Q: How can a small helical binder cover a site where greasy methionines lie among lysines, arginines and aspartates? The target is a Myb-like domain-containing protein from Aphanomyces.

Target sequence: MSTPSKRRNFSEEDDIMLLRQVSLEMPFQARRGLVMERWNSVAASLRTAEDFSRSDIDAKRSCNRFMLLLDAHRKSDKQSERASGIDEEVTEKSMLLDDLLAAYDDAKNADLRRTEESRLAAEHVDAMGSLVREEALHSLGKRKRDKEDDDGTSGGGKFMKMFTLMHEQAKADLEFKKEKLEKEREERRQELEERRIERQVLMEQNRQQQESMIMLIKMLMDK

Starting binder: GRTNEELYDINWDFMEEFFKEAKKAKSLKEARELVKKSLKKFKELFKDDFNDDPETRFIVHEQQDFFVVEPMELLLEMEKKEAEEEDDN

Co-folded model of the target and the binder:
Amino acid sequence: MSTPSKRRNFSEEDDIMLLRQVSLEMPFQARRGLVMERWNSVAASLRTAEDFSRSDIDAKRSCNRFMLLLDAHRKSDKQSERASGIDEEVTEKSMLLDDLLAAYDDAKNADLRRTEESRLAAEHVDAMGSLVREEALHSLGKRKRDKEDDDGTSGGGKFMKMFTLMHEQAKADLEFKKEKLEKEREERRQELEERRIERQVLMEQNRQQQESMIMLIKMLMDK
Amino acid sequence: GRTNEELYDINWDFMEEFFKEAKKAKSLKEARELVKKSLKKFKELFKDDFNDDPETRFIVHEQQDFFVVEPMELLLEMEKKEAEEEDDN
């Protein structure tokens, strides 16, 4: 069996039980180093639930199913916004996902702000450290320049900057790709409609030709 | 392209290994080398998926925010602690 292996199906009831448990524990809001532990707690709670169909559920599957449900819900919400006036059934699942999506996005934005604040603080400490060292060396009458940093002393700031840039680039690429896909879908819809109309015209032309041939045959037979 | 579910599975396993190894780091130098090695592994593991589908890159980055931010803040704290120890001496 390969990894990732065959997906086990979550029933609708399983999804709702997962979402209820995620709503109770909010694992994506967990503090520093506790996110995996909180997902383990979600999975443990589901394993003890009498009605949950998957006794082998773990943190990985719980988190990944939740993310897939959020992804599908984002897509569904955008379709409903475009199709203005279409009634959508309000279910417990959709209400849980509305709330969880908002909470997830809020937690993500808070994490990004905290990471940026930590990066800026590290840059400030580096700047002040350099100023203090320079002043001390100047007062002693010696200057040292022999400490070179390979990529490393402010590694947290540089590492987080790289991940932030990758994240922002991925978001921009996603928005561009979504716009391109929607344009391609609309063009394909138009092409299919043009082909449908073209087939209708051809069928009508064939019908008229057939009727003309039948009329001609009838005229010839009356003579 | 791999499905989103397959990518989430692969990314979880990668991040679980990274987080496990990050907890073992005892110095900023060790943590920095782990991060460099792990970024290289990450790029290798997903190189075809990143080049082919921006949505895939976005999904993988979304999941990593929860597993990477905490080790990066740990690295920042270790950096501050080492700077403070120098000042105390």

A: It has to bury nonpolar surface without stranding charges. All structures and binding effects here are computed from modelled interfaces, not measured.

Q: The first step is E70V, in helix 3. Binder Glu70 rests on target Gly33 and hydrogen-bonds to its backbone. What happens?

A: Predicted binding is greatly reduced, and no reliable pose emerges. Valine's side chain cannot make that hydrogen bond, which probably helps position the binder.

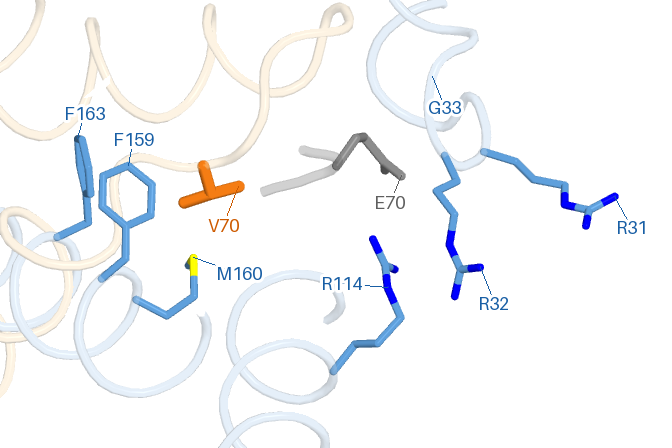
E70V overlaid on the earlier pose near target Arg32 and Gly33, with the old side chain gray, the new one orange and target residues blue. In every panel, a dashed line is a polar contact in that particular model; the description keeps to bonds found in a majority of the models.

Q: What about E16R with V69L? Glu16, in helix 1, lies against target Met36, while Val69, in helix 3, grazes target Thr115.

A: The pair is predicted to destabilize the complex severely. The binder's placement is uncertain, and neither substitution can be singled out.

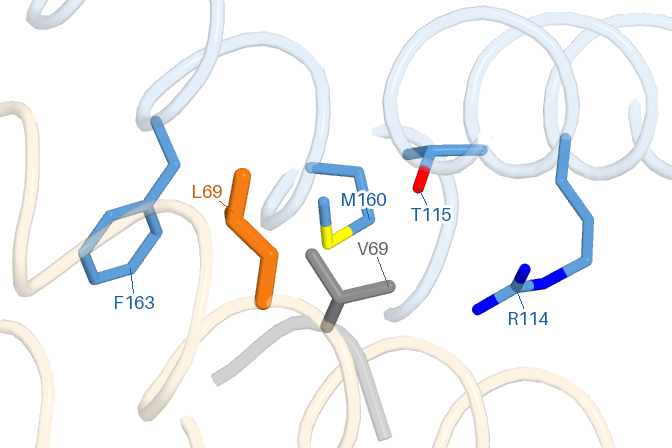
V69L overlaid on the earlier pose near target Arg114 and Thr115.

Q: And E6Y with E16I, both in helix 1? Glu6 has no lasting contact, and Glu16 meets target Met36.

A: Predicted affinity decreases sharply, again without a dependable pose. Both pairs remove Glu16, which suggests it matters, though neither isolates it.

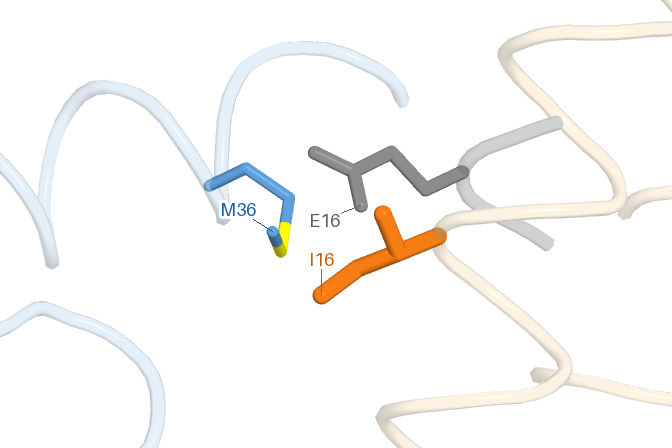
E16I beside target Met36.

Q: V68L enlarges a helix 3 residue with no regular target partner. Does that matter?

A: Predicted binding is essentially unchanged. The pose shifts, but Leu68 finds no partner either, which may be why.

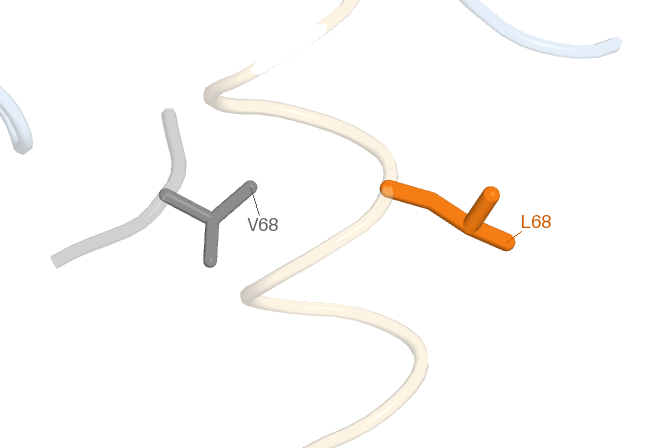
V68L, with the old binder overlaid on the new pose.

Q: F19Y adds a hydroxyl to the helix 1 ring that sits on target Gly33. What follows?

A: Predicted binding is improved, making this the best design so far. Tyr19 keeps Gly33 and also reaches target Met36, while a shift in pose lets binder Asp9 form a salt bridge with target Lys60. Helix 1 seems to seat more fully.

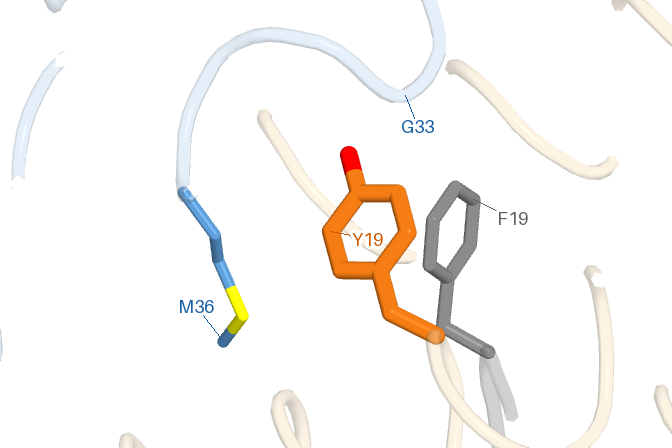
F19Y beside target Gly33 and Met36.

Q: With Tyr19 kept, the next step is R32K and F58R. Binder Arg32, in helix 2, leans on target Phe159, and Phe58, in helix 3, on target Lys177.

A: This variant is superior by the score, and both substitutions carry forward. Lys32 only brushes target Thr153 and Gly156. Arg58 retains Lys177 and forms a salt bridge with target Asp71, despite the target's positive Arg74 nearby. That bridge is a plausible cause, but the substitutions are not separated.

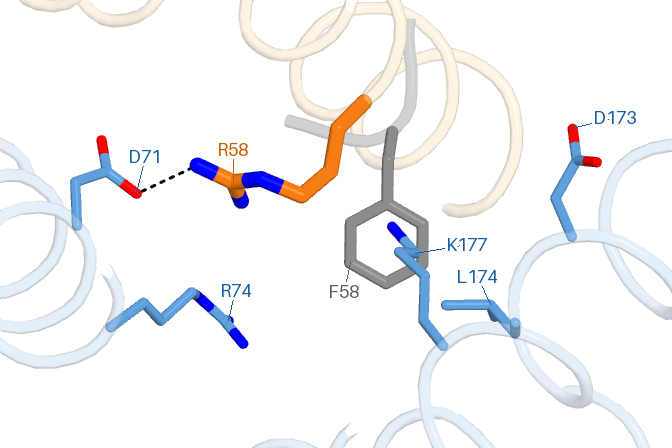
F58R among target Asp71, Arg74 and Lys177.

Q: What does F66S do? Phe66, in helix 3, has no persistent contact at this stage.

A: It leaves predicted affinity about level and is not kept. Ser66 is also unengaged, so the ring apparently contributes little.

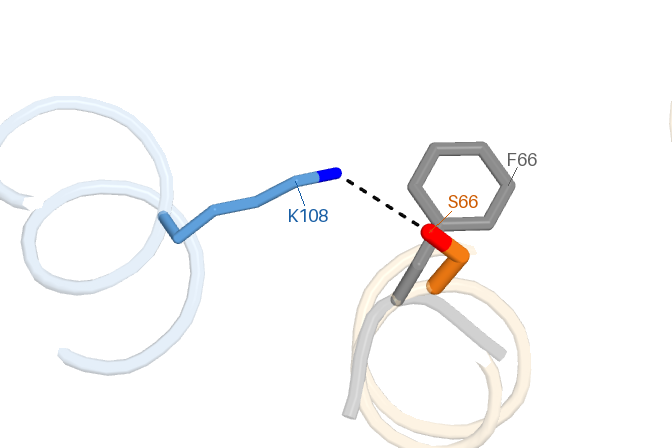
F66S near target Lys108, with the old binder overlaid on the new pose.

Q: E62K reverses a helix 3 charge that pairs with target Arg74 and Lys177. How does it fare?

A: Predicted binding is reduced. Those salt bridges vanish, Lys62 sits near Arg74, and binder Arg58 loses target Asp71 as the pose moves. Repulsion between positive charges probably contributes.

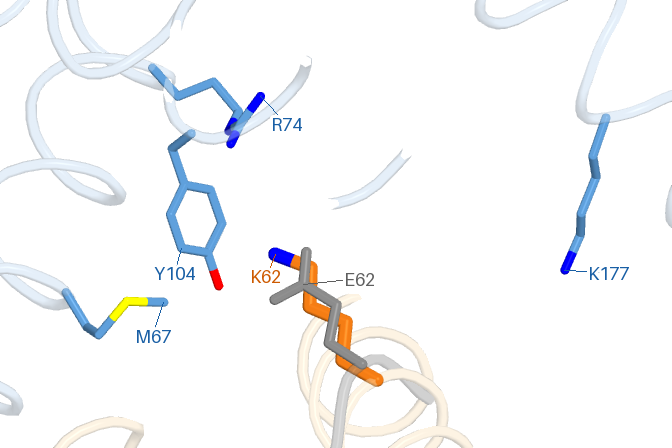
E62K near target Arg74, Tyr104 and Lys177.

Q: Next come P71G and E79H, in helix 3. Pro71 presses on target Phe163, and Glu79 skims target Ala122.

A: Predicted affinity increases greatly, and both join the best design so far. Gly71 only grazes target Met166, but His79 settles on target Phe159, and binder Val35 and Met72 gain contact with Met166. Removing proline may relax the helix, and histidine may suit an aromatic neighbor better than glutamate does. Either or both could be responsible.

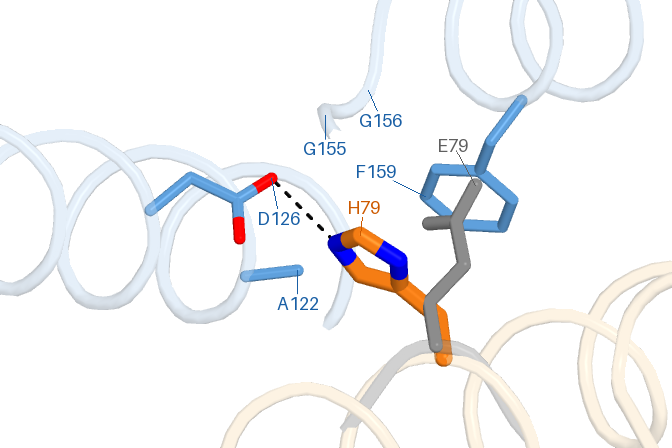
E79H near target Ala122, Asp126 and Phe159, with the old binder overlaid on the new pose.

Q: Binder Phe66 now touches the target's Val35. What about F66R?

A: There is little predicted difference, so Phe66 stays. Arg66 forms a salt bridge with target Asp111, but the hydrogen bond to target Gly33 and some packing on target Met166 disappear, perhaps cancelling the gain.

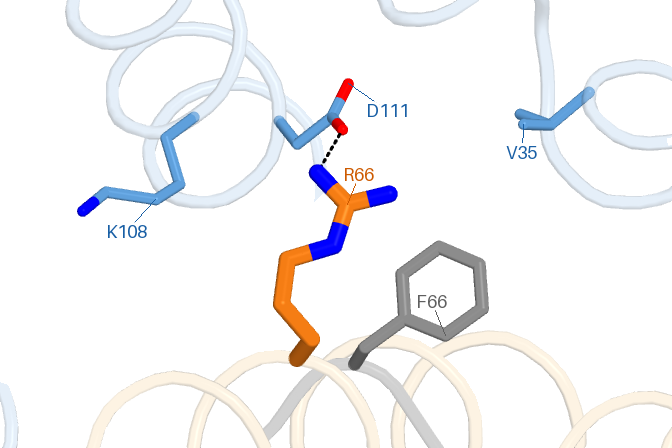
F66R near target Val35, Lys108 and Asp111.

Q: D9Q and W12V alter helix 1. Asp9 contacts target Lys60, while Trp12 nestles among target Met36, Trp39, Ala59, Lys60 and Cys63. The result?

A: The variant is far inferior by the score and has no trustworthy pose. Valine is probably too small to fill tryptophan's place, although losing Asp9 may also hurt.

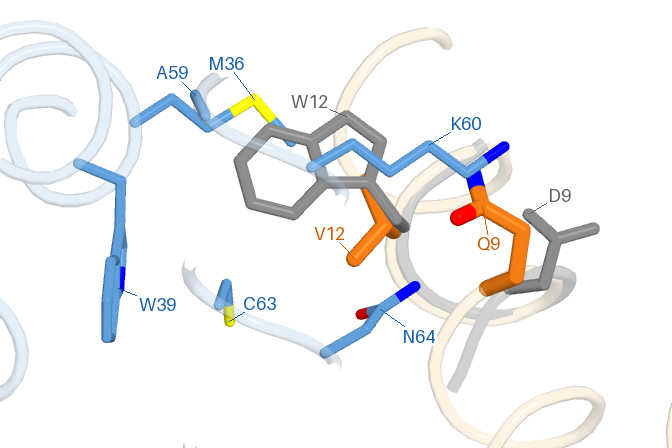
W12V and D9Q overlaid on the earlier pose near target Met36, Trp39, Lys60 and Cys63.

Q: And Y8A with L75N? Tyr8, in helix 1, lies along target Asn64, Met67 and Leu68 and hydrogen-bonds to target Asp71. Leu75, in helix 3, touches target Met162.

A: Together they are predicted to destabilize the complex greatly. The binder adopts a different pose, where Ala8 reaches only Asn64 and Asn75 has no stable partner. Both remove nonpolar surface, a likely cost that cannot be apportioned.

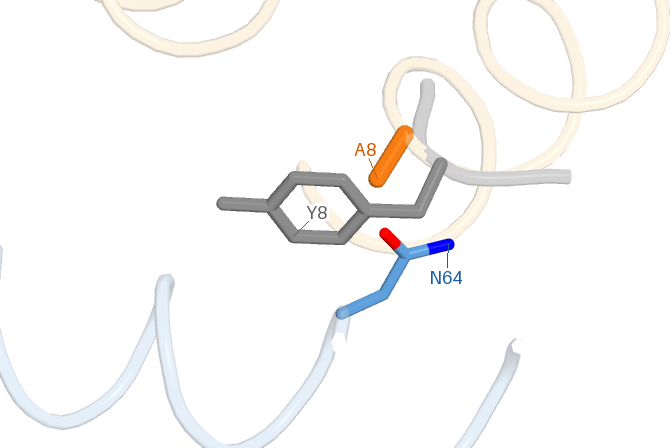
Y8A near target Asn64, with the old binder overlaid on the new pose.

Q: How about V35W, in helix 2, where binder Val35 meets target Met166?

A: Predicted binding hardly moves, and valine stays. Trp35 holds no contact, and the shifted binder loses packing on target Met166 and Phe159 while gaining some on Thr115. The contacts do not explain why this costs so little.

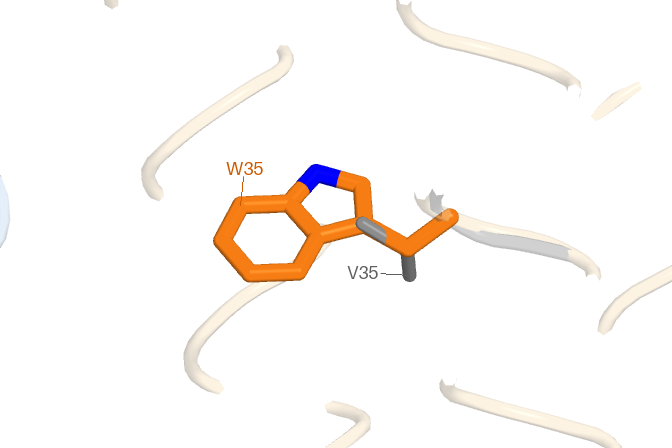
V35W, with the old binder overlaid on the new pose.

Q: E62D and M72K are both in helix 3. Glu62 now hydrogen-bonds to target Tyr104, near target Asp105, and Met72 touches target Thr115, Phe163, Met166 and His167.

A: Predicted affinity is about the same, and neither is kept. Asp62 forms a salt bridge with target Lys108, while Lys72 retains only Thr115. The new charge pair may offset the lost packing.

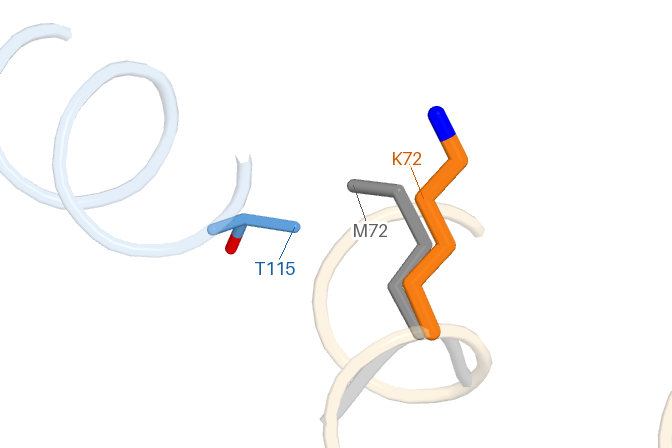
M72K near target Thr115, with the old binder overlaid on the new pose.

Q: What if M72Y alone replaces that methionine, with the same starting contacts?

A: Predicted binding is effectively unchanged. Tyr72 keeps Thr115 and Phe163 but trades Met166 and His167 for target Ser118 and Arg119, hydrogen-bonding to their backbone. It appears to be an even exchange.

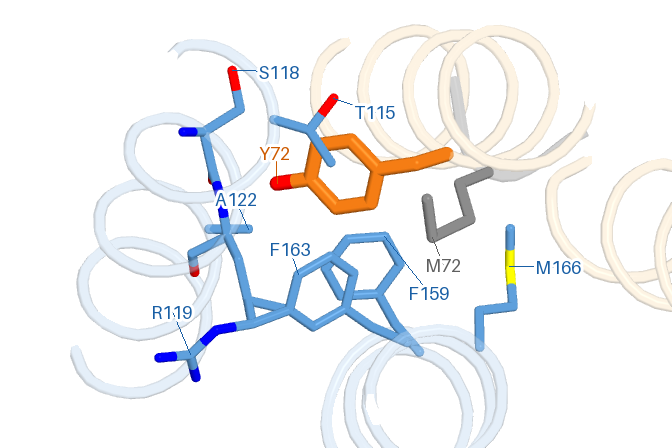
M72Y among target Thr115, Ser118, Arg119 and Phe163.

Q: And E55L with G71N, in helix 3? Glu55 pairs with target Lys75 near target Asp71, and binder Gly71 lightly touches target Met166.

A: Predicted affinity decreases steeply. Leu55 loses contact, Asn71 just reaches target Ile217, and binder Glu62 no longer rests on target Tyr104. The missing salt bridge or added bulk at binder position 71 could be the cause.

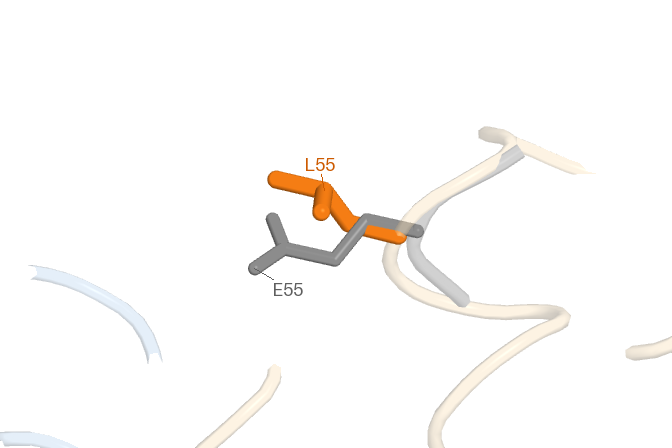
E55L, with the old binder overlaid on the new pose.

Q: Which design is best overall?

A: The one carrying F19Y, R32K, F58R, P71G and E79H. It is far superior to the start by the score, and its interface is predicted with confidence.

Final binder: GRTNEELYDINWDFMEEFYKEAKKAKSLKEAKELVKKSLKKFKELFKDDFNDDPETRRIVHEQQDFFVVEGMELLLEMHKKEAEEEDDN

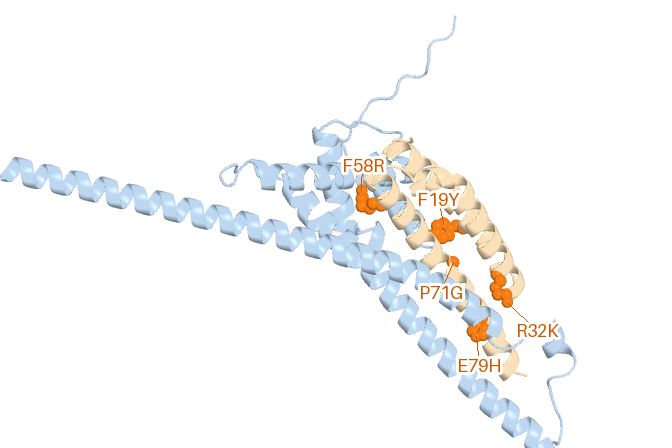
The final complex, with the target pale blue, the binder pale orange and side chains that differ from the start as orange spheres.

Q: So what does this target want from a binder?

A: In helix 1, the predictions favor aromatics: Tyr8 along target Met67 and Leu68, and Trp12 and Tyr19 around target Met36. Glu16 sits beside them, and Asp9 and Asp13 face target Lys60. In helix 3, they favor Glu70 at the target's Gly33 backbone, acids at positions 55 and 62, Arg58 near target Asp71, and Gly71 together with His79, which covers target Phe159. Only the preferences at 19, 62 and 70 have support from single substitutions.

Binder positions 35, 66, 68 and 72 tolerate the replacements tried. The predictions argue against lysine at 62, valine at 70, and the combinations that replace Glu16, shrink Tyr8 or Trp12, or remove Glu55 while enlarging Gly71.